How does an antibody grip a surface where greasy side chains sit right beside charged ones? It has to bury the first kind without leaving the second stripped of water and unpaired. That is the problem posed by our target, the periplasmic mercury ion-binding protein from Pseudomonadota.

Here is the target: MRLTILLALALPPLLSFAGTPRTVMLDVRSMDCAVCPITIRKALERVPGVNEAKVDFDRKTATVTYDPERATPDALIQATTQVGYPSTLHP

And here is our starting antibody Fv: VH: EVQLVQSGAEVKKPGESLKISCKGSGYTFTDFFIGWVRQMPGKGLEWMGVIDLDDSETRYSPSFQGQVTISADKSISTAYLQWSSLKASDTAMYYCARDTPIMIEDYAIPLLEVWGKGTTVTVSS VL: QSVLTQPPSASGTPGQRVTISCSGSSSIFGRGNVYWYQQLPGTAPKLFIYRKNNRPSGVPDRFSGSKSGTSASLAISGLRSEDEADYYCAAVDGSDQAAVFGTGTKVTVL

Structure prediction before any mutation:
Amino acid sequence: MRLTILLALALPPLLSFAGTPRTVMLDVRSMDCAVCPITIRKALERVPGVNEAKVDFDRKTATVTYDPERATPDALIQATTQVGYPSTLHP
Amino acid sequence: EVQLVQSGAEVKKPGESLKISCKGSGYTFTDFFIGWVRQMPGKGLEWMGVIDLDDSETRYSPSFQGQVTISADKSISTAYLQWSSLKASDTAMYYCARDTPIMIEDYAIPLLEVWGKGTTVTVSS
Amino acid sequence: QSVLTQPPSASGTPGQRVTISCSGSSSIFGRGNVYWYQQLPGTAPKLFIYRKNNRPSGVPDRFSGSKSGTSASLAISGLRSEDEADYYCAAVDGSDQAAVFGTGTKVTVL
Repeated sequence: MRLTILLALALPPLLSFAGTPRTVMLDVRSMDCAVCPITIRKALERVPGVNEAKVDFDRKTATVTYDPERATPDALIQATTQVGYPSTLHP
Repeated sequence: EVQLVQSGAEVKKPGESLKISCKGSGYTFTDFFIGWVRQMPGKGLEWMGVIDLDDSETRYSPSFQGQVTISADKSISTAYLQWSSLKASDTAMYYCARDTPIMIEDYAIPLLEVWGKGTTVTVSS
Repeated sequence: QSVLTQPPSASGTPGQRVTISCSGSSSIFGRGNVYWYQQLPGTAPKLFIYRKNNRPSGVPDRFSGSKSGTSASLAISGLRSEDEADYYCAAVDGSDQAAVFGTGTKVTVL
């Protein structure tokens, strides 16, 4: 009987050393089309260090969870602005 | 010059499968979304869903979720609408349309919407 | 399922002003802008008004839009025979992030 051992090189689960994720909300008032939320979300997801972006069409907001060692609120604002959706940090 | 060319009319029986196509030309296909719109005979327009051609992510109207499949083949600049089992109630005109904002003064504005001529689908026994 | 309601028909004589209403729930109209499409008989729809009252290039300025609360209007001033078509409003249902078309209005030029 041949024992096939799949040597799973366990990648170390080391992203926990990246610190506690932060969550910010952006106001994106120009969001007014059916595909707008998709474009905004993907622009935010392309920012290195972004874990999750949730877009709320009704509130005109994007809520972003990110690694503060890899991303900043200014980088998030720049990402949406570059695809035509200027944003500001929600107070 | 920007065009969406849809496949020809279809006559089908209930239970048959069908895949209709929408080919884009005159622009960078993967920079845009393609939406699908149904118009039943003598009825209004119904938004069915959209595909982001960059990564093939789809979004469906709740009325059409699980009823059709939207897909694309980026290598030939073509989007698809597909049924696994047609019903007589699928008899309609089906339009594809390019659905994306364009940039003006650093803002995305949905100024242009290009439509195909439509594909008539007739499902009868 | 969200609905944008339009009158089924409207009519006028050449040169008259015709208005078409579009009404919906506050969940649709309070959150986004309104778009209008013209569909000539036997043809695909064409975008005529976007973001409440803007016209794409090539759409005559006798077409105008407005939006107030839970209602929107398309106005056609100086009605012409070539304006005989079906007209649809459209908006976004934010809860589904999906487009919704109105029920449609057939405009007849008498």

Binder residues carry H: for the heavy chain or L: for the light, target residues have no prefix, and numbering runs sequentially along each chain. Every structure here is predicted, and every effect comes from comparing modelled interfaces rather than from measurement.

At the start, H:Phe33 rests against the target's helical Val35 and Ile38, while acidic residues in CDR-H2 pair with Arg41 and Lys42. CDR-H3 lies along Val83 to Pro86, and the light chain covers the region around Asp32 and Phe57. We compare each mutant with the running best, beginning with this design.

## Mutant 1: H:Asp55

With asparagine in place of H:Asp55, contact with the target should weaken sharply. The aspartate, in CDR-H2, forms a salt bridge with Lys42, which a neutral amide cannot do. But the mutant has no reliable predicted placement, so we cannot pin the drop on that bridge.

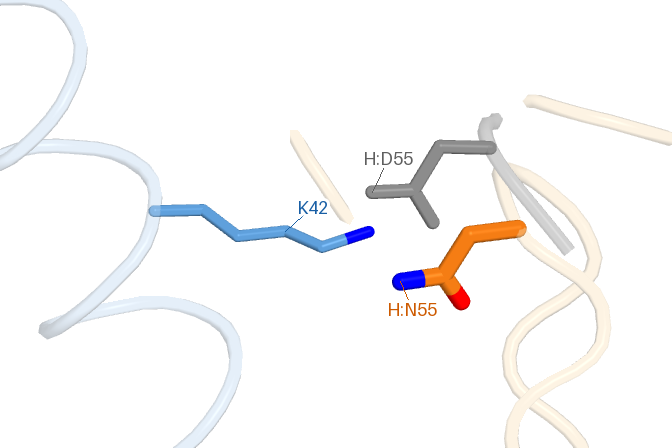
Asparagine (orange) in place of H:Asp55 (gray), with the target's Lys42 in blue. Throughout, dashed lines are the polar contacts of just the one model drawn; the text counts only contacts that most of the models share.

## Mutant 2: H:Pro101 and H:Asp106

The mutant with lysine in place of H:Pro101 and serine in place of H:Asp106 has higher predicted affinity than the running best. Both sit in CDR-H3. The proline only grazes Val35 and Tyr85, whereas the lysine leans on Thr39 and hydrogen-bonds to it through its own backbone. The serine gives up the aspartate's faint contacts with Thr81, Gly84 and Pro86, and H:Met103 gains a main-chain hydrogen bond with Val83. This comparison cannot divide the credit, and we keep both swaps.

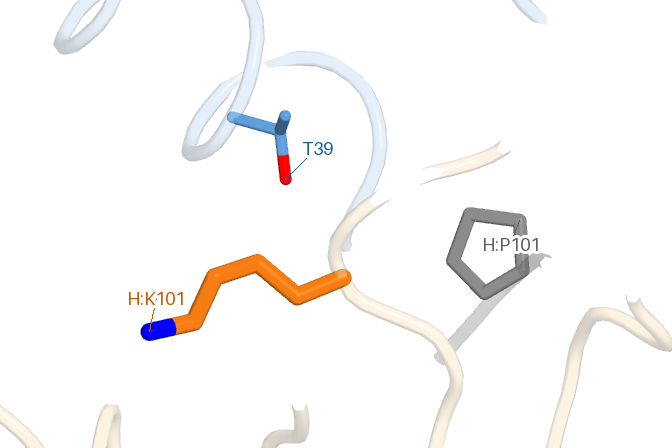
Lysine in place of H:Pro101 beside Thr39, with the old binder laid onto the new pose.

## Mutant 3: H:Asp99

Predicted binding after putting tyrosine in place of H:Asp99 is stronger. Both residues touch Val35 from the base of CDR-H3, but a ring is plausibly a better neighbour for valine than a charged carboxylate. The loop's contacts also shift: H:Tyr107 meets Ser30 and Pro86, and H:Ala108 makes a backbone hydrogen bond with Gly84, while H:Lys101 releases Thr39 and H:Ile102 leaves Val83. The tyrosine joins the running best.

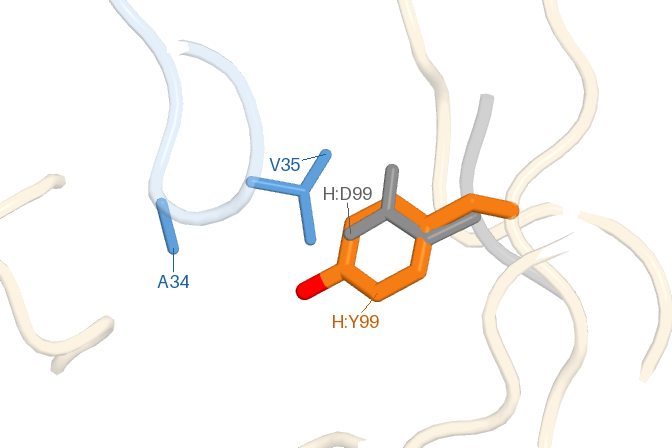
Tyrosine in place of H:Asp99, with Ala34 and Val35.

## Mutant 4: H:Phe33

With aspartate in place of H:Phe33, modelled binding is severely impaired. The phenylalanine, in CDR-H1, covers Val35 and Ile38, and the mutant cannot be placed on the target with confidence. Presumably a short, charged side chain is a poor cover for that hydrophobic patch. We keep the phenylalanine.

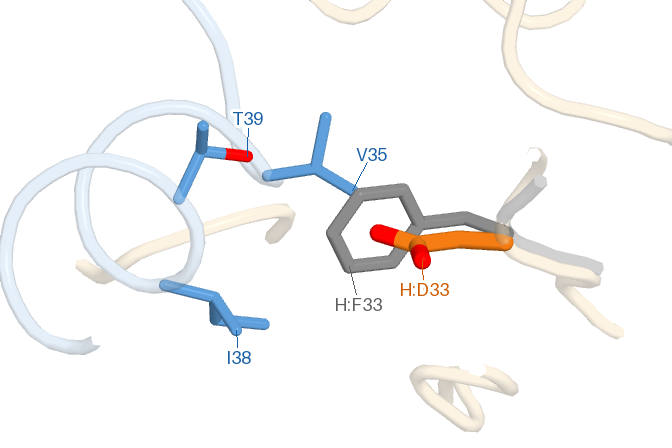
Aspartate in place of H:Phe33, laid onto the earlier design's pose, with Val35, Ile38 and Thr39.

## Mutant 5: H:Asp55

Now, when it comes to serine in place of H:Asp55, predicted binding stays about where it was. This position and H:Glu57 both lose their salt bridges to Lys42, but H:Asp54 picks one up, which may compensate. So this aspartate is dispensable here, although we leave it in. The contacts do not explain why asparagine, tried in an earlier design, fares so differently.

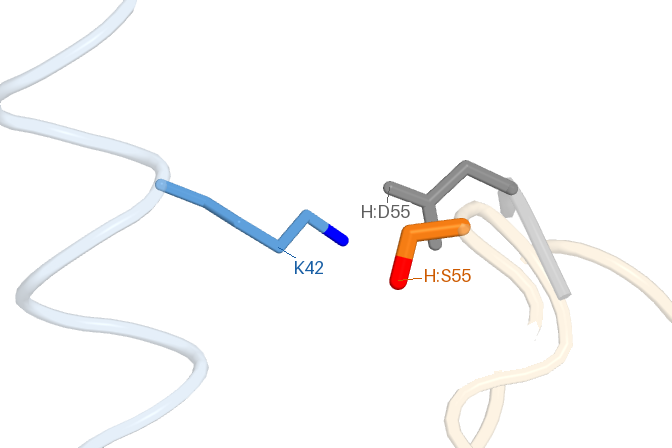
Serine in place of H:Asp55, with Lys42.

## Mutant 6: H:Ala108

When we put arginine in place of H:Ala108, contact with the target should persist essentially unchanged. Either residue lies against Gly84 and Tyr85 and bonds to Gly84 backbone to backbone. Arginine adds a hydrogen bond to the main chain of Val83, but elsewhere H:Arg59 comes off Ile38. An extra hydrogen bond need not be a net gain, and the alanine stays.

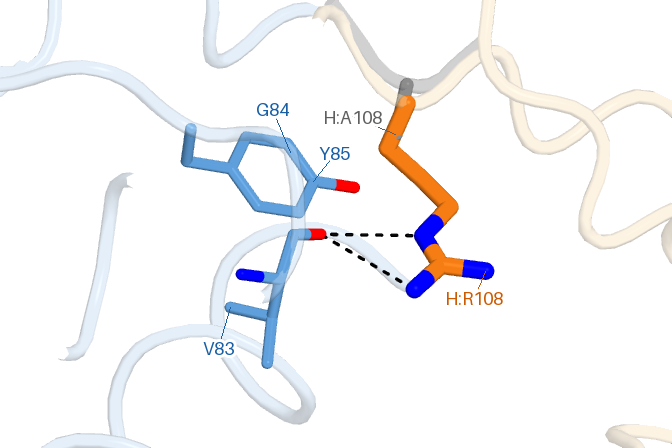
Arginine in place of H:Ala108, with Val83, Gly84 and Tyr85.

## Mutant 7: L:Tyr35

With phenylalanine in place of L:Tyr35, computed affinity is similar to that of the running best. This CDR-L1 tyrosine now only brushes Asp32 and Cys33, and phenylalanine still brushes Asp32. The hydroxyl seems to contribute little, and we do not adopt the swap.

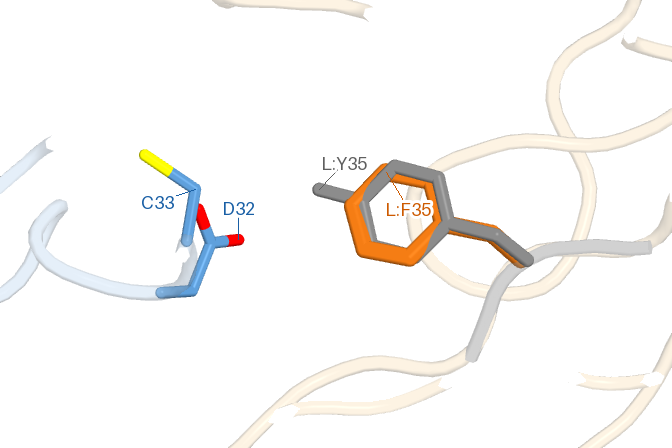
Phenylalanine in place of L:Tyr35, with Asp32 and Cys33.

## Mutant 8: H:Phe33 and H:Tyr99

Expected binding after putting leucine in place of H:Phe33 and phenylalanine in place of H:Tyr99 is much weaker. Both original rings contact Val35, and the mutant yields no trustworthy bound arrangement. Since the replacements are hydrophobic, greasiness alone seems insufficient. Shape at one position or the hydroxyl at the other may matter, but we cannot tell which, and we discard the pair.

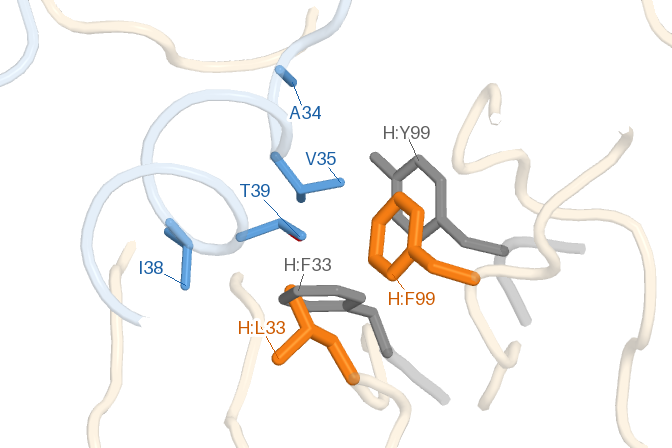
Leucine in place of H:Phe33 and phenylalanine in place of H:Tyr99, with Ala34, Val35, Ile38 and Thr39.

## Mutant 9: L:Tyr35

With serine in place of L:Tyr35, predicted binding is improved. The tyrosine's glancing contacts with Asp32 and Cys33 disappear, and serine makes no lasting ones of its own. Over in CDR-H3, H:Met103 gains Gly84 while H:Pro110 loses Cys36. Removing just the hydroxyl changes little, so perhaps removing the ring gives neighbouring loops room to settle, though the contacts do not establish that. We carry the serine forward.

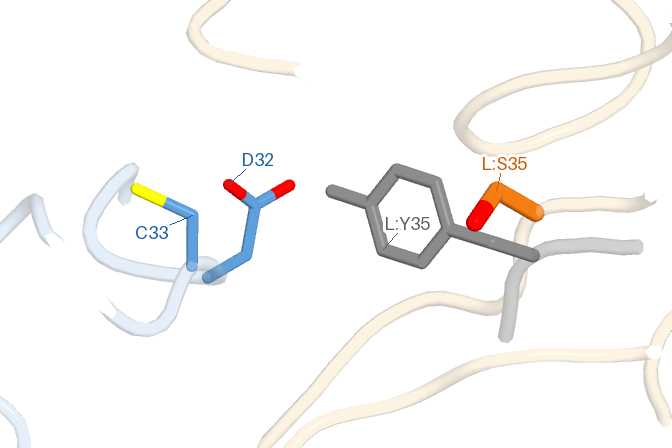
Serine in place of L:Tyr35, with Asp32 and Cys33.

## Mutant 10: H:Ala108

As for glycine in place of H:Ala108, modelled binding gets far worse. The packing against Gly84 and Tyr85 goes, as does the backbone hydrogen bond, and the framework residue H:Trp47 loses Ala34. Glycine has the atoms to make that bond, so its flexibility or missing methyl group probably lets the loop slip. We keep the alanine.

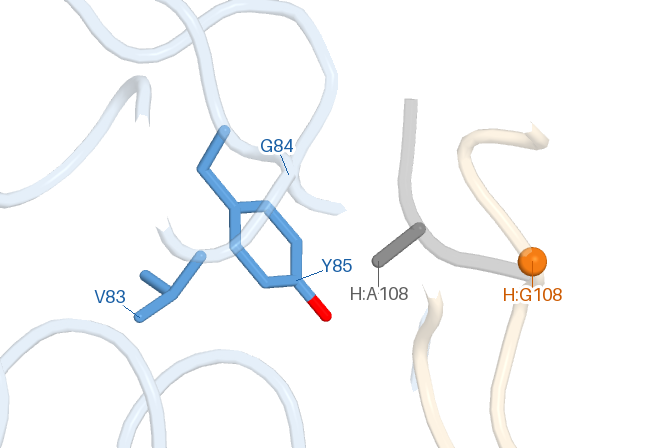
Glycine in place of H:Ala108, with Val83, Gly84 and Tyr85.

## Mutant 11: L:Gly32

With asparagine in place of L:Gly32, the hold on the target should remain much the same. The glycine, in CDR-L1, just skims Asp32 and Lys60, whereas asparagine sits against Phe57 and hydrogen-bonds to Lys60. However, L:Arg31 loses its own backbone bond to that lysine, so this looks like a trade. The running best stands.

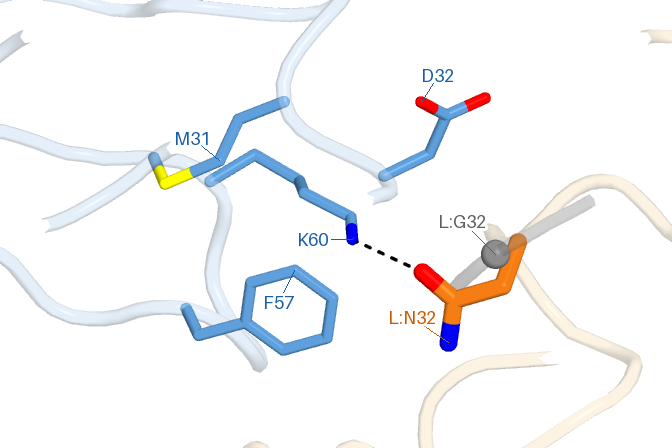
Asparagine in place of L:Gly32, with Met31, Asp32, Phe57 and Lys60.

## Mutant 12: H:Ile109 and L:Gly32

The mutant with threonine in place of H:Ile109 and asparagine in place of L:Gly32 has a predicted affinity close to that of the running best. Neither isoleucine nor threonine engages the target consistently from this CDR-H3 position. The asparagine again reaches Phe57 and Lys60, while L:Arg31 stops resting on Asp58 and H:Met103 leaves Gly84. Gains and losses appear to cancel, and we take neither swap.

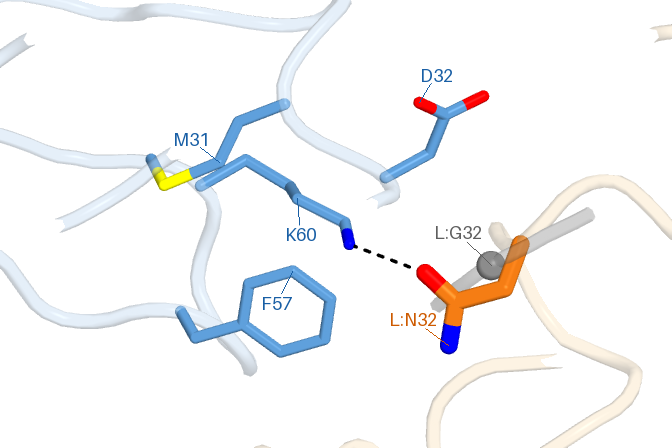
Asparagine in place of L:Gly32 in the double mutant, with Met31, Asp32, Phe57 and Lys60.

## Mutant 13: H:Phe33 and H:Ala108

Computed binding after putting tyrosine in place of H:Phe33 and serine in place of H:Ala108 is weaker. The tyrosine retains Val35 and Ile38 and adds hydrogen bonding to Thr39. The serine, though, lets go of Gly84 and Tyr85, and neighbouring H:Tyr107 loses Ser30 and Pro86. That casts suspicion on the serine, but neither swap is tested alone. We drop both.

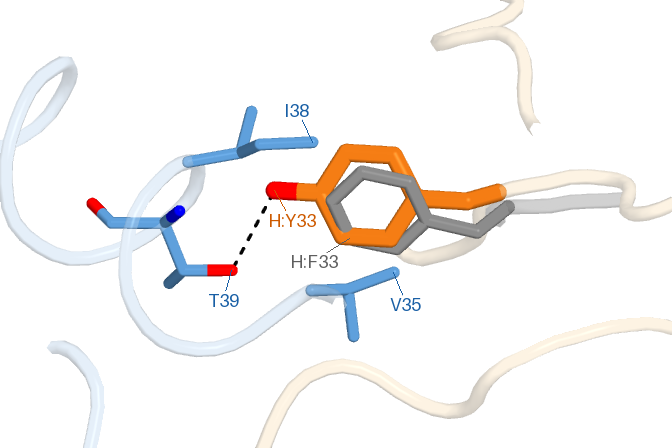
Tyrosine in place of H:Phe33, with Val35, Ile38 and Thr39.

## Mutant 14: H:Ser106

With arginine in place of H:Ser106, predicted binding is preserved. In the running best, serine sits at the fringe of Thr81, Gly84 and Pro86. Arginine reaches Tyr85 as well, but touches all of them only lightly. Length and positive charge seem to buy nothing here, so the serine remains.

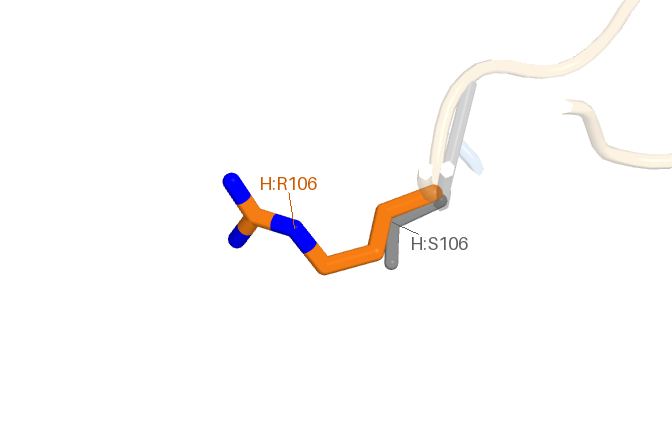
Arginine in place of H:Ser106, with no target residue near enough to draw.

## Mutant 15: H:Tyr99

Turning to glycine in place of H:Tyr99, expected binding gets much worse. With no side chain, this position loses Val35. H:Trp47 also leaves Ala34, and H:Tyr107 leaves Ser30 and Pro86. Other CDR-H3 residues gain contacts with Thr39 and Val83 without making up the difference. The ring probably both covers the valine and braces the loop, and we retain it.

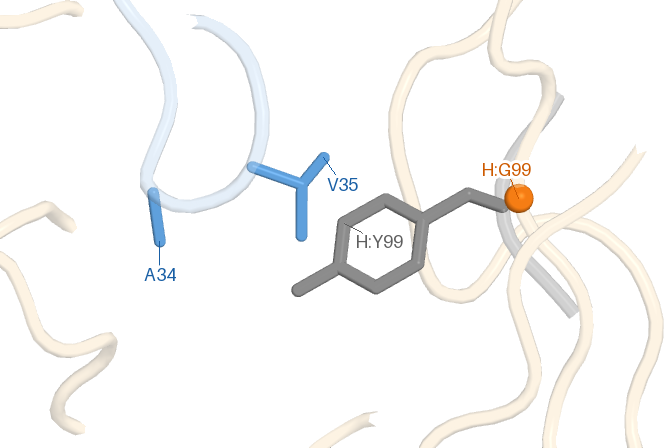
Glycine in place of H:Tyr99, with Ala34 and Val35.

## Mutant 16: H:Ser106

When we put the original aspartate back in place of H:Ser106, contact with the target should weaken. Aspartate only grazes Gly84 and Pro86, and H:Met103 loses Gly84. Since serine and arginine fare alike, negative charge may be the liability, though no contact shows why. This suggests that removing the aspartate contributes to the gain in mutant 2. We keep the serine.

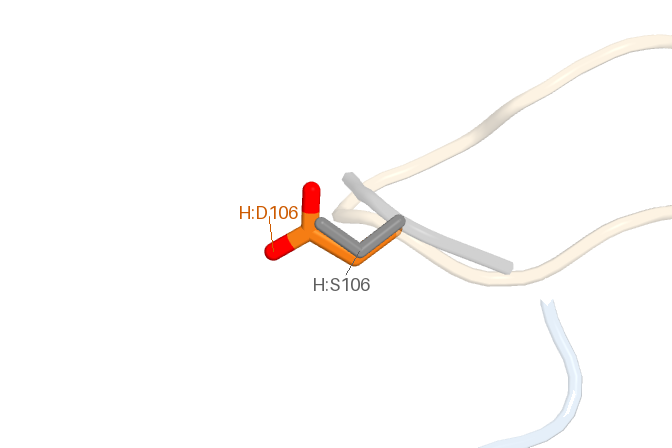
Aspartate in place of H:Ser106, with no target residue near enough to draw.

## What this target asks for

The overall best is mutant 9, with tyrosine in place of H:Asp99, lysine in place of H:Pro101, serine in place of H:Asp106 and serine in place of L:Tyr35. Its interface is confidently modelled, and its predicted binding is far better than at the start.

Here is its sequence: VH: EVQLVQSGAEVKKPGESLKISCKGSGYTFTDFFIGWVRQMPGKGLEWMGVIDLDDSETRYSPSFQGQVTISADKSISTAYLQWSSLKASDTAMYYCARYTKIMIESYAIPLLEVWGKGTTVTVSS VL: QSVLTQPPSASGTPGQRVTISCSGSSSIFGRGNVSWYQQLPGTAPKLFIYRKNNRPSGVPDRFSGSKSGTSASLAISGLRSEDEADYYCAAVDGSDQAAVFGTGTKVTVL

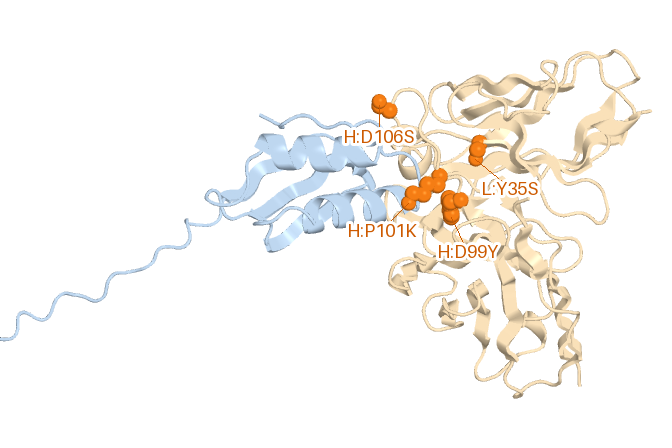
The whole final complex, with the target pale blue, the binder pale orange and the side chains that differ from the start as orange spheres.

So what do the predictions favor? At the centre, they favor aromatic cover, with H:Phe33 over Val35 and Ile38 and H:Tyr99 against Val35. Beside it, they favor a residue at H:108 that holds its backbone bond to Gly84 and lies against Tyr85, as alanine and arginine both do.

Around that core, the target's charges find partners. H:Asp52, H:Asp55 and H:Glu57 surround Lys42, with the glutamate also reaching Arg41, while L:Arg51 pairs with Asp32 and L:Arg31 with Asp58. Of these, only H:55 is varied, and it tolerates serine. At the margins, the models prefer a small serine to a ring at L:35, and serine or arginine to aspartate at H:106.

The predictions argue against aspartate at H:33, asparagine at H:55, and glycine at H:99 or H:108. They give little reward for simply adding hydrogen bonds, and favor keeping the hydrophobic patch covered and CDR-H3 seated against the loop around Gly84.